Client: The target is an acyl-CoA dehydrogenase from Actinomycetes, possibly just one domain: MSPTESQVNDAEVIELTAEQGAALFDQTARAYMKMSGPEFLELWNAGKFDDTDWDDIPGLAEVAIALPFALR

The starting antibody Fv has heavy (HC) and light (LC) chains, each numbered sequentially: VH: EVQLVQSGAEVKKPGESLKISCKGSGYDFTFYTLAWVRQMPGKGLEWMGMISLYLGAIRYSPSFQGQVTISADKSITTAYLQWSSLKASDTAMYYCARGDAGNPFTLAYWGQGTLVTVSS VL: DIVMTQTPLSSPVTLGQPASISCRSSQSLDPDPSLSGLSWLQQRPGQPPRLLIYKVSNRLSGVPDRFSGSGAGTDFTLKISRVEAEDVGVYYCMQNLTPPYTFGGGTKVEIK

The predicted pose of the binder on its target:
């Protein structure tokens, strides 16, 4: 099993391009919510989570914090 | 209690380097994204960029990319903002701010600010 | 970048009277349906900014109910129903829909 980008050393935090951020977001969505990044984004943009306490849905907070790094 | 405590005011000359700090406490420092915000004297707010230790990622505002370095040291729960060569136009108040778990895009918690004065 | 335009620049108000602050974005902040990326911040004199309202209309815990937010699309409003002395300061709208996050130019609320 390959390590994720989230396991980088303390001294090696990387500035991501939007494309690299999208890849990390996709990986995070698959790991935590069993969907692709594009699938999560569709639900996000459709307002699926608008009235949800994010702590009530496992993995939602983890995926949502990656979203700003994926957006153009 | 979530706290963000920033380093003290700085008086510098053009061309000098500087590294200011923001220490977080009362929360999981590595999970929450931390942002830096500039406020030039008498002016409004400018988002400079953000760092996520959880993701191992930094994103800069295009206006600040290449102008500053954002970094952090998770062992002392501290984020940094750094210039290699200050300009007089860098004179400003600098804030760190953190989002909320339920709304990671907001700036729900703010440091007290660090005043940086750059003058000859 | 999404440009945020606030009006008025200054809002002198008699104590106990309402104040209304407008914010317009250069792009829609409210994709249908969406998590709106519009926040309001208060900065009292000599203090750091303080989040008041997120997602257009949601007051943060501890924010008095005299503050209310409304709007959709590109047009948003912060209202203070009855201005108190402690409300003096500069108010900023902020879009946090997509980086770079951007702020309005600010509206100074002061007592006349």
């Amino acid at each position: 099993m390959s390590p994720t980008e989230s396991q980088v050393n303390d001294a090696e935090v990387i500035e991501l391009t939007a494309e690299q951020g999208a890849a990390l977001f996709d990986q995070t969505a698959r790991a935590y919510m069993k969907m692709s990044g594009p699938e999560f984004l569709e639900l996000w943009n459709a307002g699926k989570f608008d009235d949800t306490d994010w702590d009530d849905i496992p993995g939602l907070a983890e995926v949502a914090i990656a979203l700003p790094f994926a957006l153009r | 209690e979530v706290q963000l405590v920033q380093s003290g005011a700085e008086v510098k000359k053009p061309g000098e380097s500087l590294k200011i700090s923001c220490k977080g406490s009362g929360y999981d420092f590595t999970f929450y994204t931390l942002a830096w915000v500039r406020q030039m004297p008498g002016k409004g707010l400018e988002w400079m960029g953000m760092i996520s230790l959880y993701l191992g990622a930094i994103r800069y505002s295009p206006s600040f990319q290449g102008q500053v370095t954002i970094s952090a040291d998770k062992s002392i729960t501290t984020a940094y903002l750094q210039w290699s060569s200050l300009k007089a136009s860098d004179t400003a108040m600098y804030y760190c701010a953190r989002g909320d778990a339920g709304n990671p895009f907001t700036l729900a918690y703010w440091g007290q600010g660090t005043l940086v004065t750059v003058s000859s | 970048d999404i440009v945020m335009t606030q009006t008025p620049l200054s809002s002198p108000v008699t104590l106990g009277q309402p104040a209304s602050i407008s914010c317009r974005s250069s792009q829609s902040l409210d994709p249908d349906p969406s998590l709106s990326g519009l926040s309001w911040l208060q900065q009292r004199p000599g203090q750091p900014p303080r989040l008041l309202i997120y997602k257009v209309s949601n007051r943060l815990s501890g924010v008095p109910d005299r503050f209310s937010g409304s709007g959709a699309g590109t047009d948003f409003t912060l209202k203070i129903s009855r201005v108190e002395a402690e409300d003096v300061g500069v108010y900023y709208c902020m879009q946090n829909l997509t980086p770079p996050y951007t702020f309005g130019g600010g509206t100074k609320v002061e007592i006349k």

Consultant: All structures and binding outcomes here are computed predictions, not measurements.

Client: What does HC Leu55 to Ala do?

Consultant: It is predicted to weaken binding greatly. In the parent, this CDR-H2 leucine sits against the target's Leu24, Ala66 and Phe69, while the variant cannot be placed reliably. Alanine is probably too short to fill that hydrophobic patch.

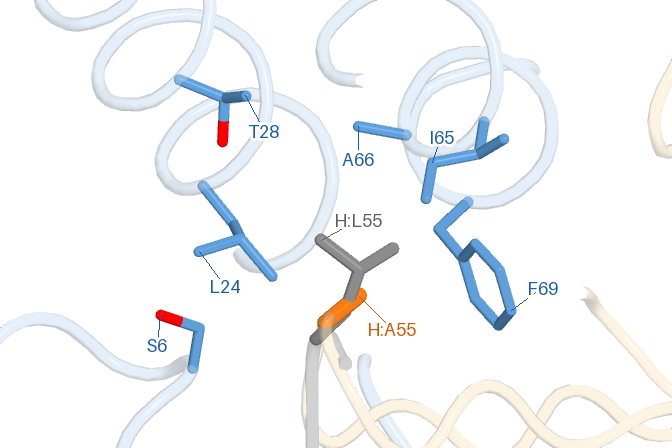
HC Leu55 to Ala on the parent's pose, with the old side chain gray, the new one orange, and target residues including Leu24, Ala66 and Phe69 blue. Dashes in these pictures mark polar contacts in a single prediction; the text follows the consensus of the predictions, so the two can differ.

Client: And HC Ala57 to Met?

Consultant: That is expected to reduce affinity. This CDR-H2 alanine rests on target Leu16 and Phe69. The variant's binding mode is uncertain, but a long methionine may crowd the space.

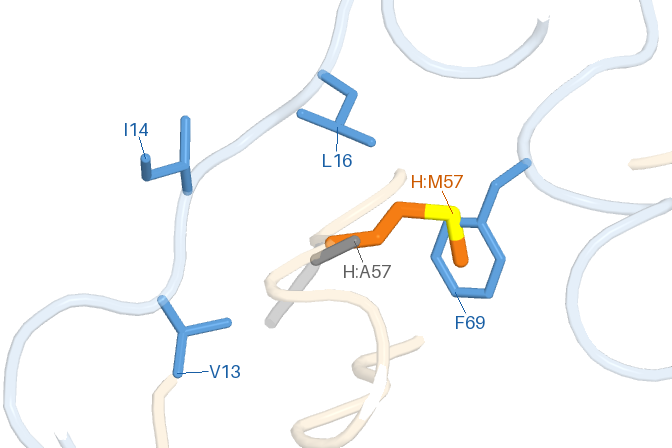
HC Ala57 to Met on the parent's pose, near target Leu16 and Phe69.

Client: What about HC Met50 to Leu, Ala57 to Met and Pro104 to Tyr together?

Consultant: The combination is predicted to be harmful. In the parent, HC Met50 in CDR-H2 meets target Pro68 and Phe69, and HC Pro104 in CDR-H3 meets target Trp54 and Ile65. No dependable structure emerges, and since the position 57 replacement is unfavorable alone, the other two cannot be judged.

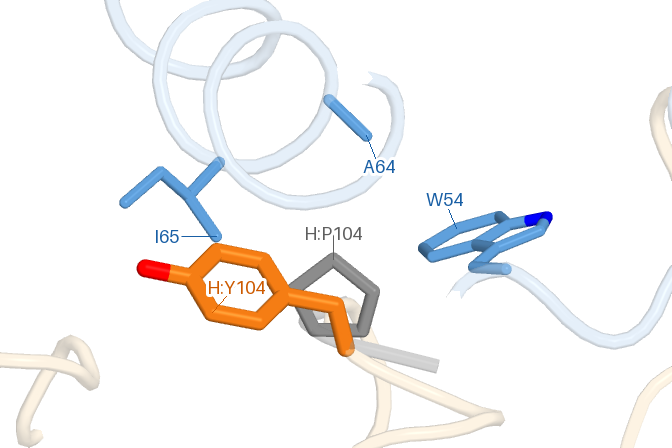
HC Pro104 to Tyr on the parent's pose, beside target Trp54, Ala64 and Ile65.

Client: How does HC Leu55 to Asp fare?

Consultant: It is predicted to be severely damaging. The new contacts are unresolved, but a carboxylate against target Leu24, Ala66 and Phe69 would likely give up its water for little in return.

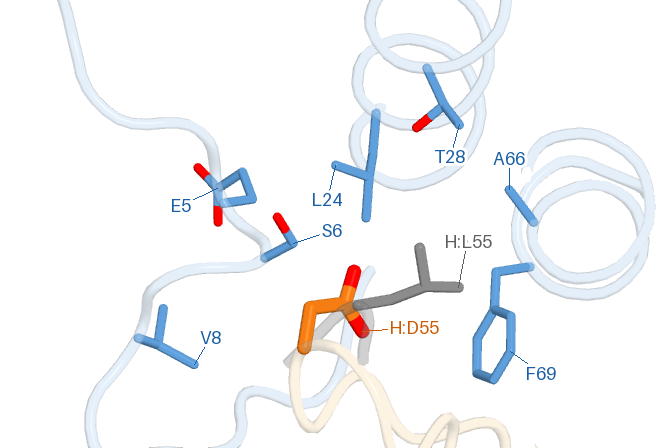
HC Leu55 to Asp on the parent's pose, among target Leu24, Ala66 and Phe69.

Client: Suppose HC Leu55 to Phe comes with LC Pro31 to Leu and Leu35 to Lys?

Consultant: These are predicted to be tolerated, without a gain, so the parent stays. The phenylalanine keeps target Leu24 and Ala66 and trades Phe69 for Thr28 and Ile65, suggesting that the patch accepts another large hydrophobe. In CDR-L1, LC Leu31 grazes target Asn45 where proline has no stable partner, and LC position 35 shifts from target Trp44 to Asp50.

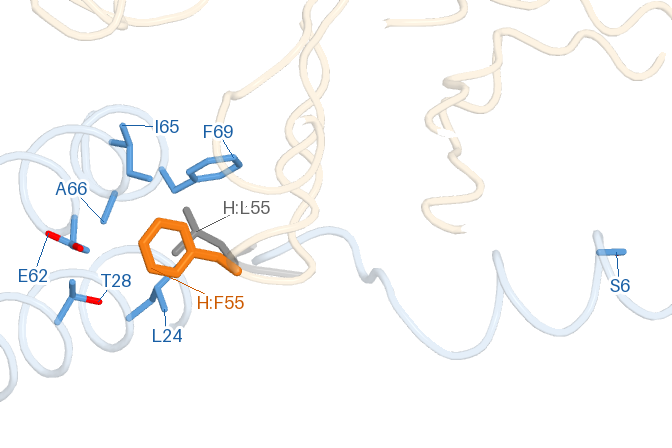
HC Leu55 to Phe, with target Leu24, Thr28, Ile65 and Ala66.

Client: What of HC Ala101 to Arg?

Consultant: Affinity is expected to stay about the same, and the replacement is not kept. This CDR-H3 alanine only brushes target Trp54, whereas arginine forms a salt bridge with target Asp55. The pairing may merely repay the cost of desolvating and ordering a long, charged side chain.

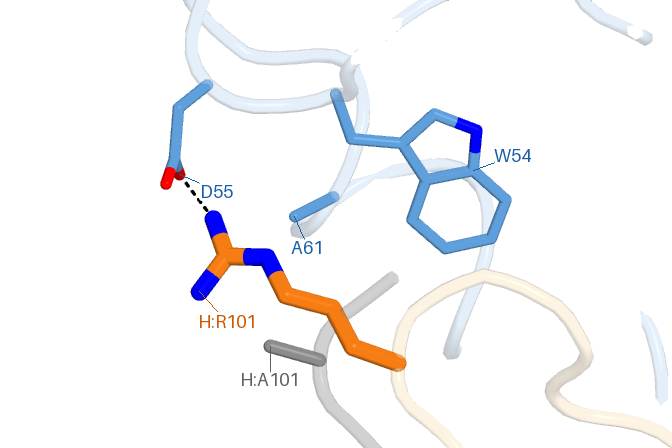
HC Ala101 to Arg, near target Trp54 and Asp55.

Client: How about HC Phe31 to His, Leu53 to Phe and Arg59 to Tyr?

Consultant: Together they are predicted to weaken binding. The parent's HC Phe31, in CDR-H1, lies on target Ala61, Glu62 and Ile65. In CDR-H2, HC Leu53 skims target Val13, while HC Arg59 leans on target Phe69 and hydrogen-bonds to the backbone of Pro68 and Leu71. Losing those bonds could matter, but the variant has no clear placement and no replacement is isolated.

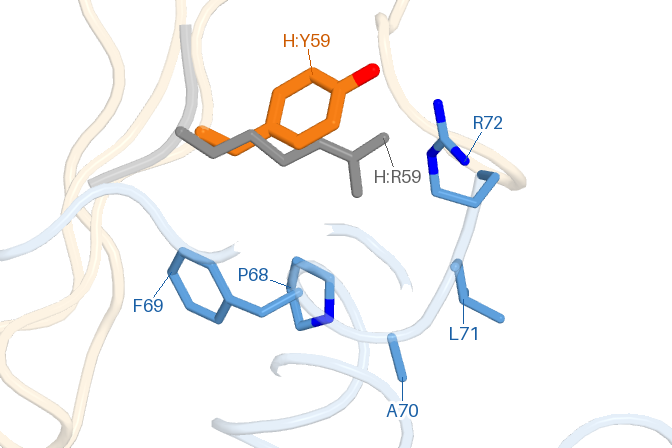
HC Arg59 to Tyr, beside target Pro68, Phe69 and Leu71.

Client: And HC Leu55 to Asn?

Consultant: This is expected to reduce affinity sharply, leaving no trustworthy pose. Asparagine is uncharged and close to leucine in size, so polarity itself seems to suit target Leu24, Ala66 and Phe69 poorly.

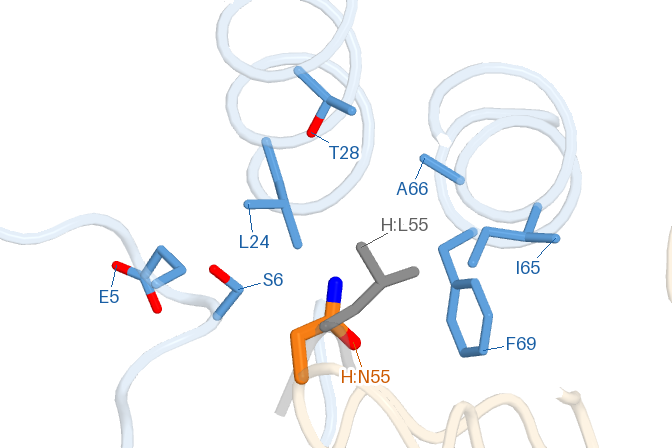
HC Leu55 to Asn on the parent's pose, with target Leu24, Ala66 and Phe69.

Client: What happens with HC Thr33 to Gln, Met50 to Glu and Leu55 to Thr?

Consultant: That variant is predicted to be very harmful. All three parent residues, one in CDR-H1 and two in CDR-H2, touch target Phe69. The new arrangement is uncertain, but more polar surroundings plausibly suit that ring badly. The individual effects cannot be separated.

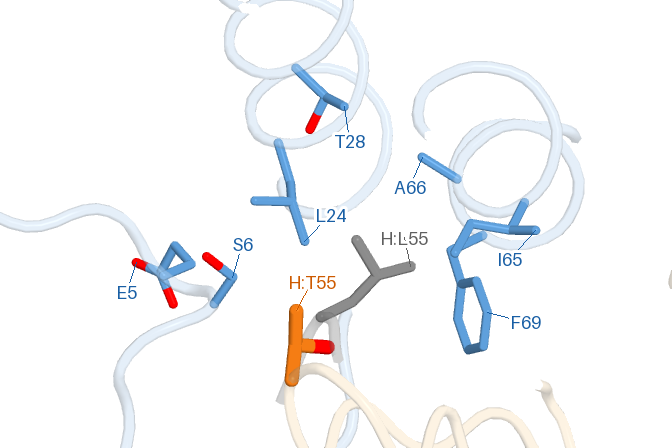
HC Leu55 to Thr on the parent's pose, near target Leu24, Ala66 and Phe69.

Client: And HC Met50 to Phe and Arg59 to Trp, with LC Pro31 to Lys?

Consultant: They are predicted to weaken binding substantially, and the complex is not modelled reliably. Two bulky rings may crowd target Pro68 and Phe69, and tryptophan is unlikely to reproduce arginine's bonds to the target backbone. LC Pro31 has no lasting contact to lose, though its replacement may still contribute.

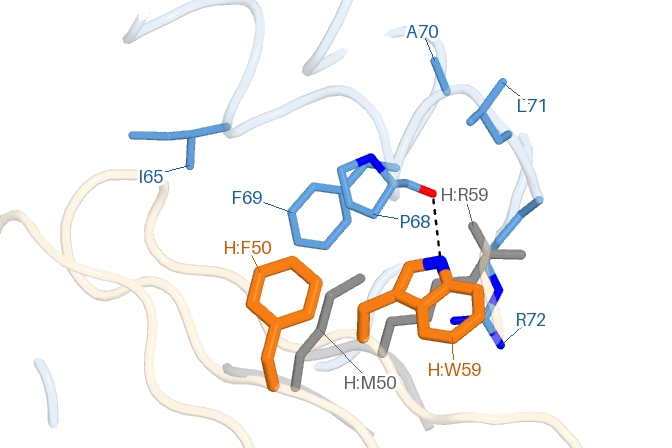
HC Arg59 to Trp and Met50 to Phe, around target Pro68, Phe69 and Leu71.

Client: What about HC Leu55 to Ser and Ala101 to Leu, plus LC Pro33 to Ser?

Consultant: The set is predicted to be highly damaging. It alters the parent's light touch on target Trp54 from HC Ala101 and the CDR-L1 contact between LC Pro33 and target Ala46, with no credible pose to show what replaces them. A small polar residue at HC position 55 fits the earlier losses there, but cannot take sole blame.

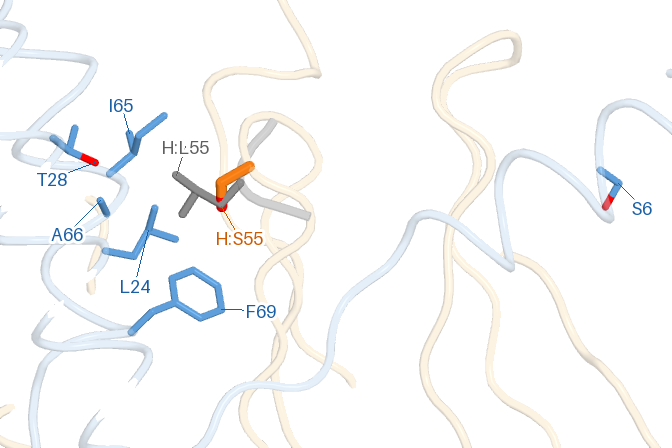
HC Leu55 to Ser, with target Leu24, Ala66 and Phe69.

Client: How does LC Asp32 to Ser do?

Consultant: It is predicted to strengthen binding, and this variant becomes the parent. Both the old and new CDR-L1 residues only graze target Asn45, so the contacts do not explain the gain.

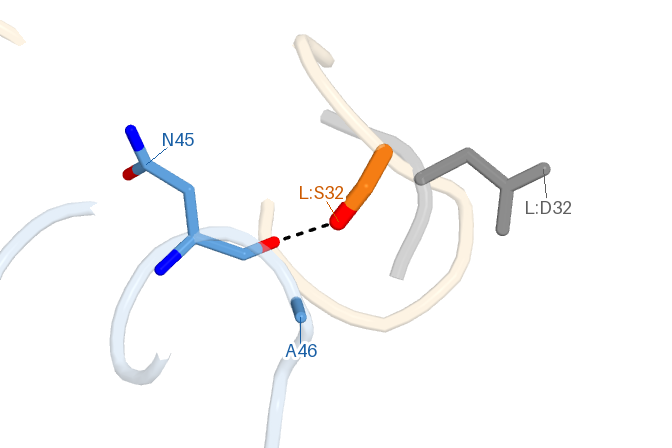
LC Asp32 to Ser, beside target Asn45 and Ala46.

Client: On that parent, what do HC Leu55 to Phe and Ile58 to Thr do with LC Pro99 to Leu?

Consultant: They are expected to enhance affinity greatly, and all three are carried forward. HC Phe55 retains target Leu24, Ile65 and Ala66, exchanging Phe69 for Thr28. In CDR-H2, HC Thr58 keeps isoleucine's contact with target Val13 and its backbone hydrogen bonds to Ile14 and Leu16. In CDR-L3, LC Leu99 settles against target Leu71, where proline only skims Pro68 and Leu71.

Elsewhere, HC Arg59 gains target Leu16 and Ala18 and moves a hydrogen bond from the backbone of Pro68 to that of Phe69, while LC Leu35 loosens from target Trp44. Better hydrophobic fit is a plausible cause, but no single replacement earns the credit, especially as HC Phe55 also appears in an earlier neutral variant.

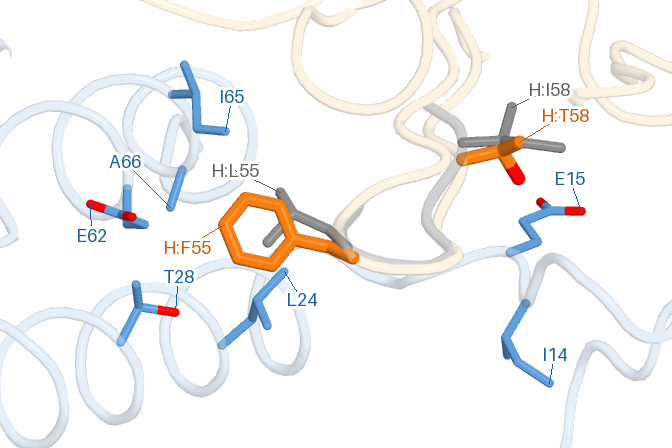
HC Leu55 to Phe and Ile58 to Thr, with target Ile14, Leu24, Thr28, Ile65 and Ala66.

Client: What follows from HC Leu53 to Tyr with LC Leu35 to Gln and Lys55 to His?

Consultant: This variant is predicted to be harmful, so the parent stands. LC Lys55 in CDR-L2 forms a salt bridge with target Asp50, whereas histidine finds no steady partner. HC position 53 loses its faint contact with target Glu12 and Val13, although LC Gln35 sits more firmly on target Trp44 than leucine does. The lost salt bridge is a likely contributor, but it is not isolated.

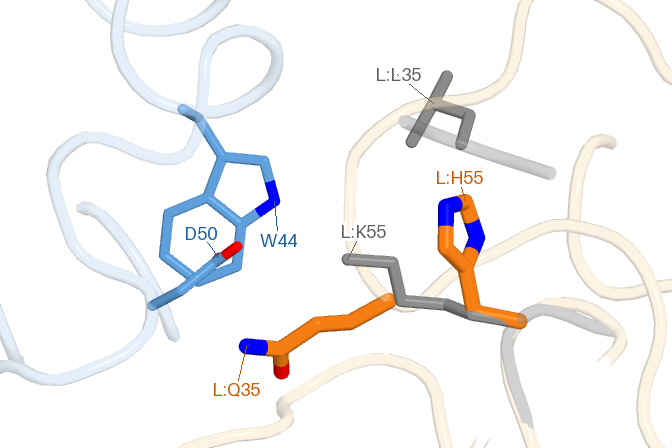
LC Leu35 to Gln and Lys55 to His near target Trp44 and Asp50, with the parent laid onto the variant's pose.

Client: And HC Tyr54 to Lys and Ala57 to Val, with LC Thr98 to Gln?

Consultant: They are predicted to be harmless but no improvement, and are not kept. HC Tyr54 in CDR-H2 hydrogen-bonds to target Tyr32 and rests on Glu62 and Ile65, while lysine just brushes Tyr32 and Glu62. HC Val57 adds target Leu24 to Leu16 and Phe69. LC Gln98 in CDR-L3 extends a marginal contact with target Leu71 to Arg72, and HC Pro104 loses target Leu67. Gains and losses may cancel.

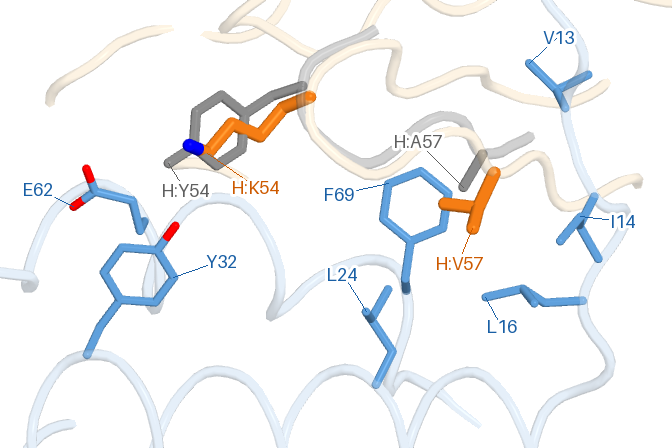
HC Ala57 to Val and Tyr54 to Lys, with target Leu16, Leu24, Tyr32, Glu62 and Phe69.

Client: Which design is best overall?

Consultant: The one combining HC Leu55 to Phe and Ile58 to Thr with LC Asp32 to Ser and Pro99 to Leu. It is modelled with confidence and predicted to bind far more strongly than the start: VH: EVQLVQSGAEVKKPGESLKISCKGSGYDFTFYTLAWVRQMPGKGLEWMGMISLYFGATRYSPSFQGQVTISADKSITTAYLQWSSLKASDTAMYYCARGDAGNPFTLAYWGQGTLVTVSS VL: DIVMTQTPLSSPVTLGQPASISCRSSQSLDPSPSLSGLSWLQQRPGQPPRLLIYKVSNRLSGVPDRFSGSGAGTDFTLKISRVEAEDVGVYYCMQNLTLPYTFGGGTKVEIK

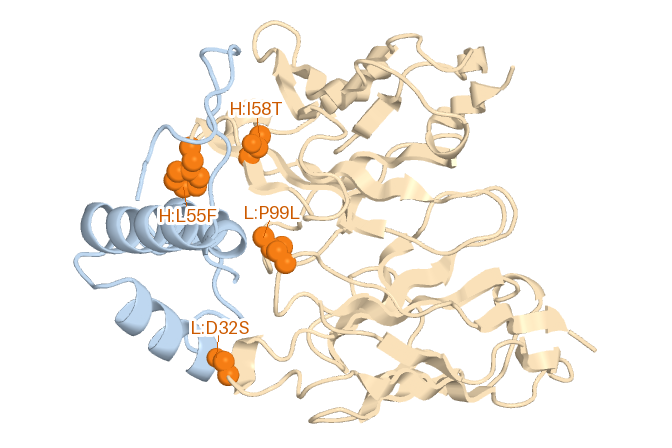
The final complex, with the target pale blue, the binder pale orange and side chains that differ from the start as orange spheres.

Client: What does this target want from a binder?

Consultant: The predictions favor a largely hydrophobic interface built around CDR-H2. The clearest preference is leucine or phenylalanine at HC position 55, against target Leu24, Ile65 and Ala66. HC Gly56 and Thr58 pair with the target backbone, and a compact residue at HC position 57 joins HC Thr33, Met50 and Arg59 around target Phe69, with the arginine also donating hydrogen bonds to the target backbone.

Around that core, the favored design has nonpolar contacts from HC Phe31 to target Ile65, HC Pro104 and Phe105 to target Trp44, Leu67 and Pro68, and LC Leu99 to target Leu71. LC Ser32 now hydrogen-bonds to target Asn45, and LC Lys55 pairs with target Asp50.

The predictions argue against small, polar or acidic residues at HC position 55 and methionine at HC position 57. On the weaker evidence of combined replacements, they also discourage disturbing HC Met50, HC Arg59 or LC Lys55.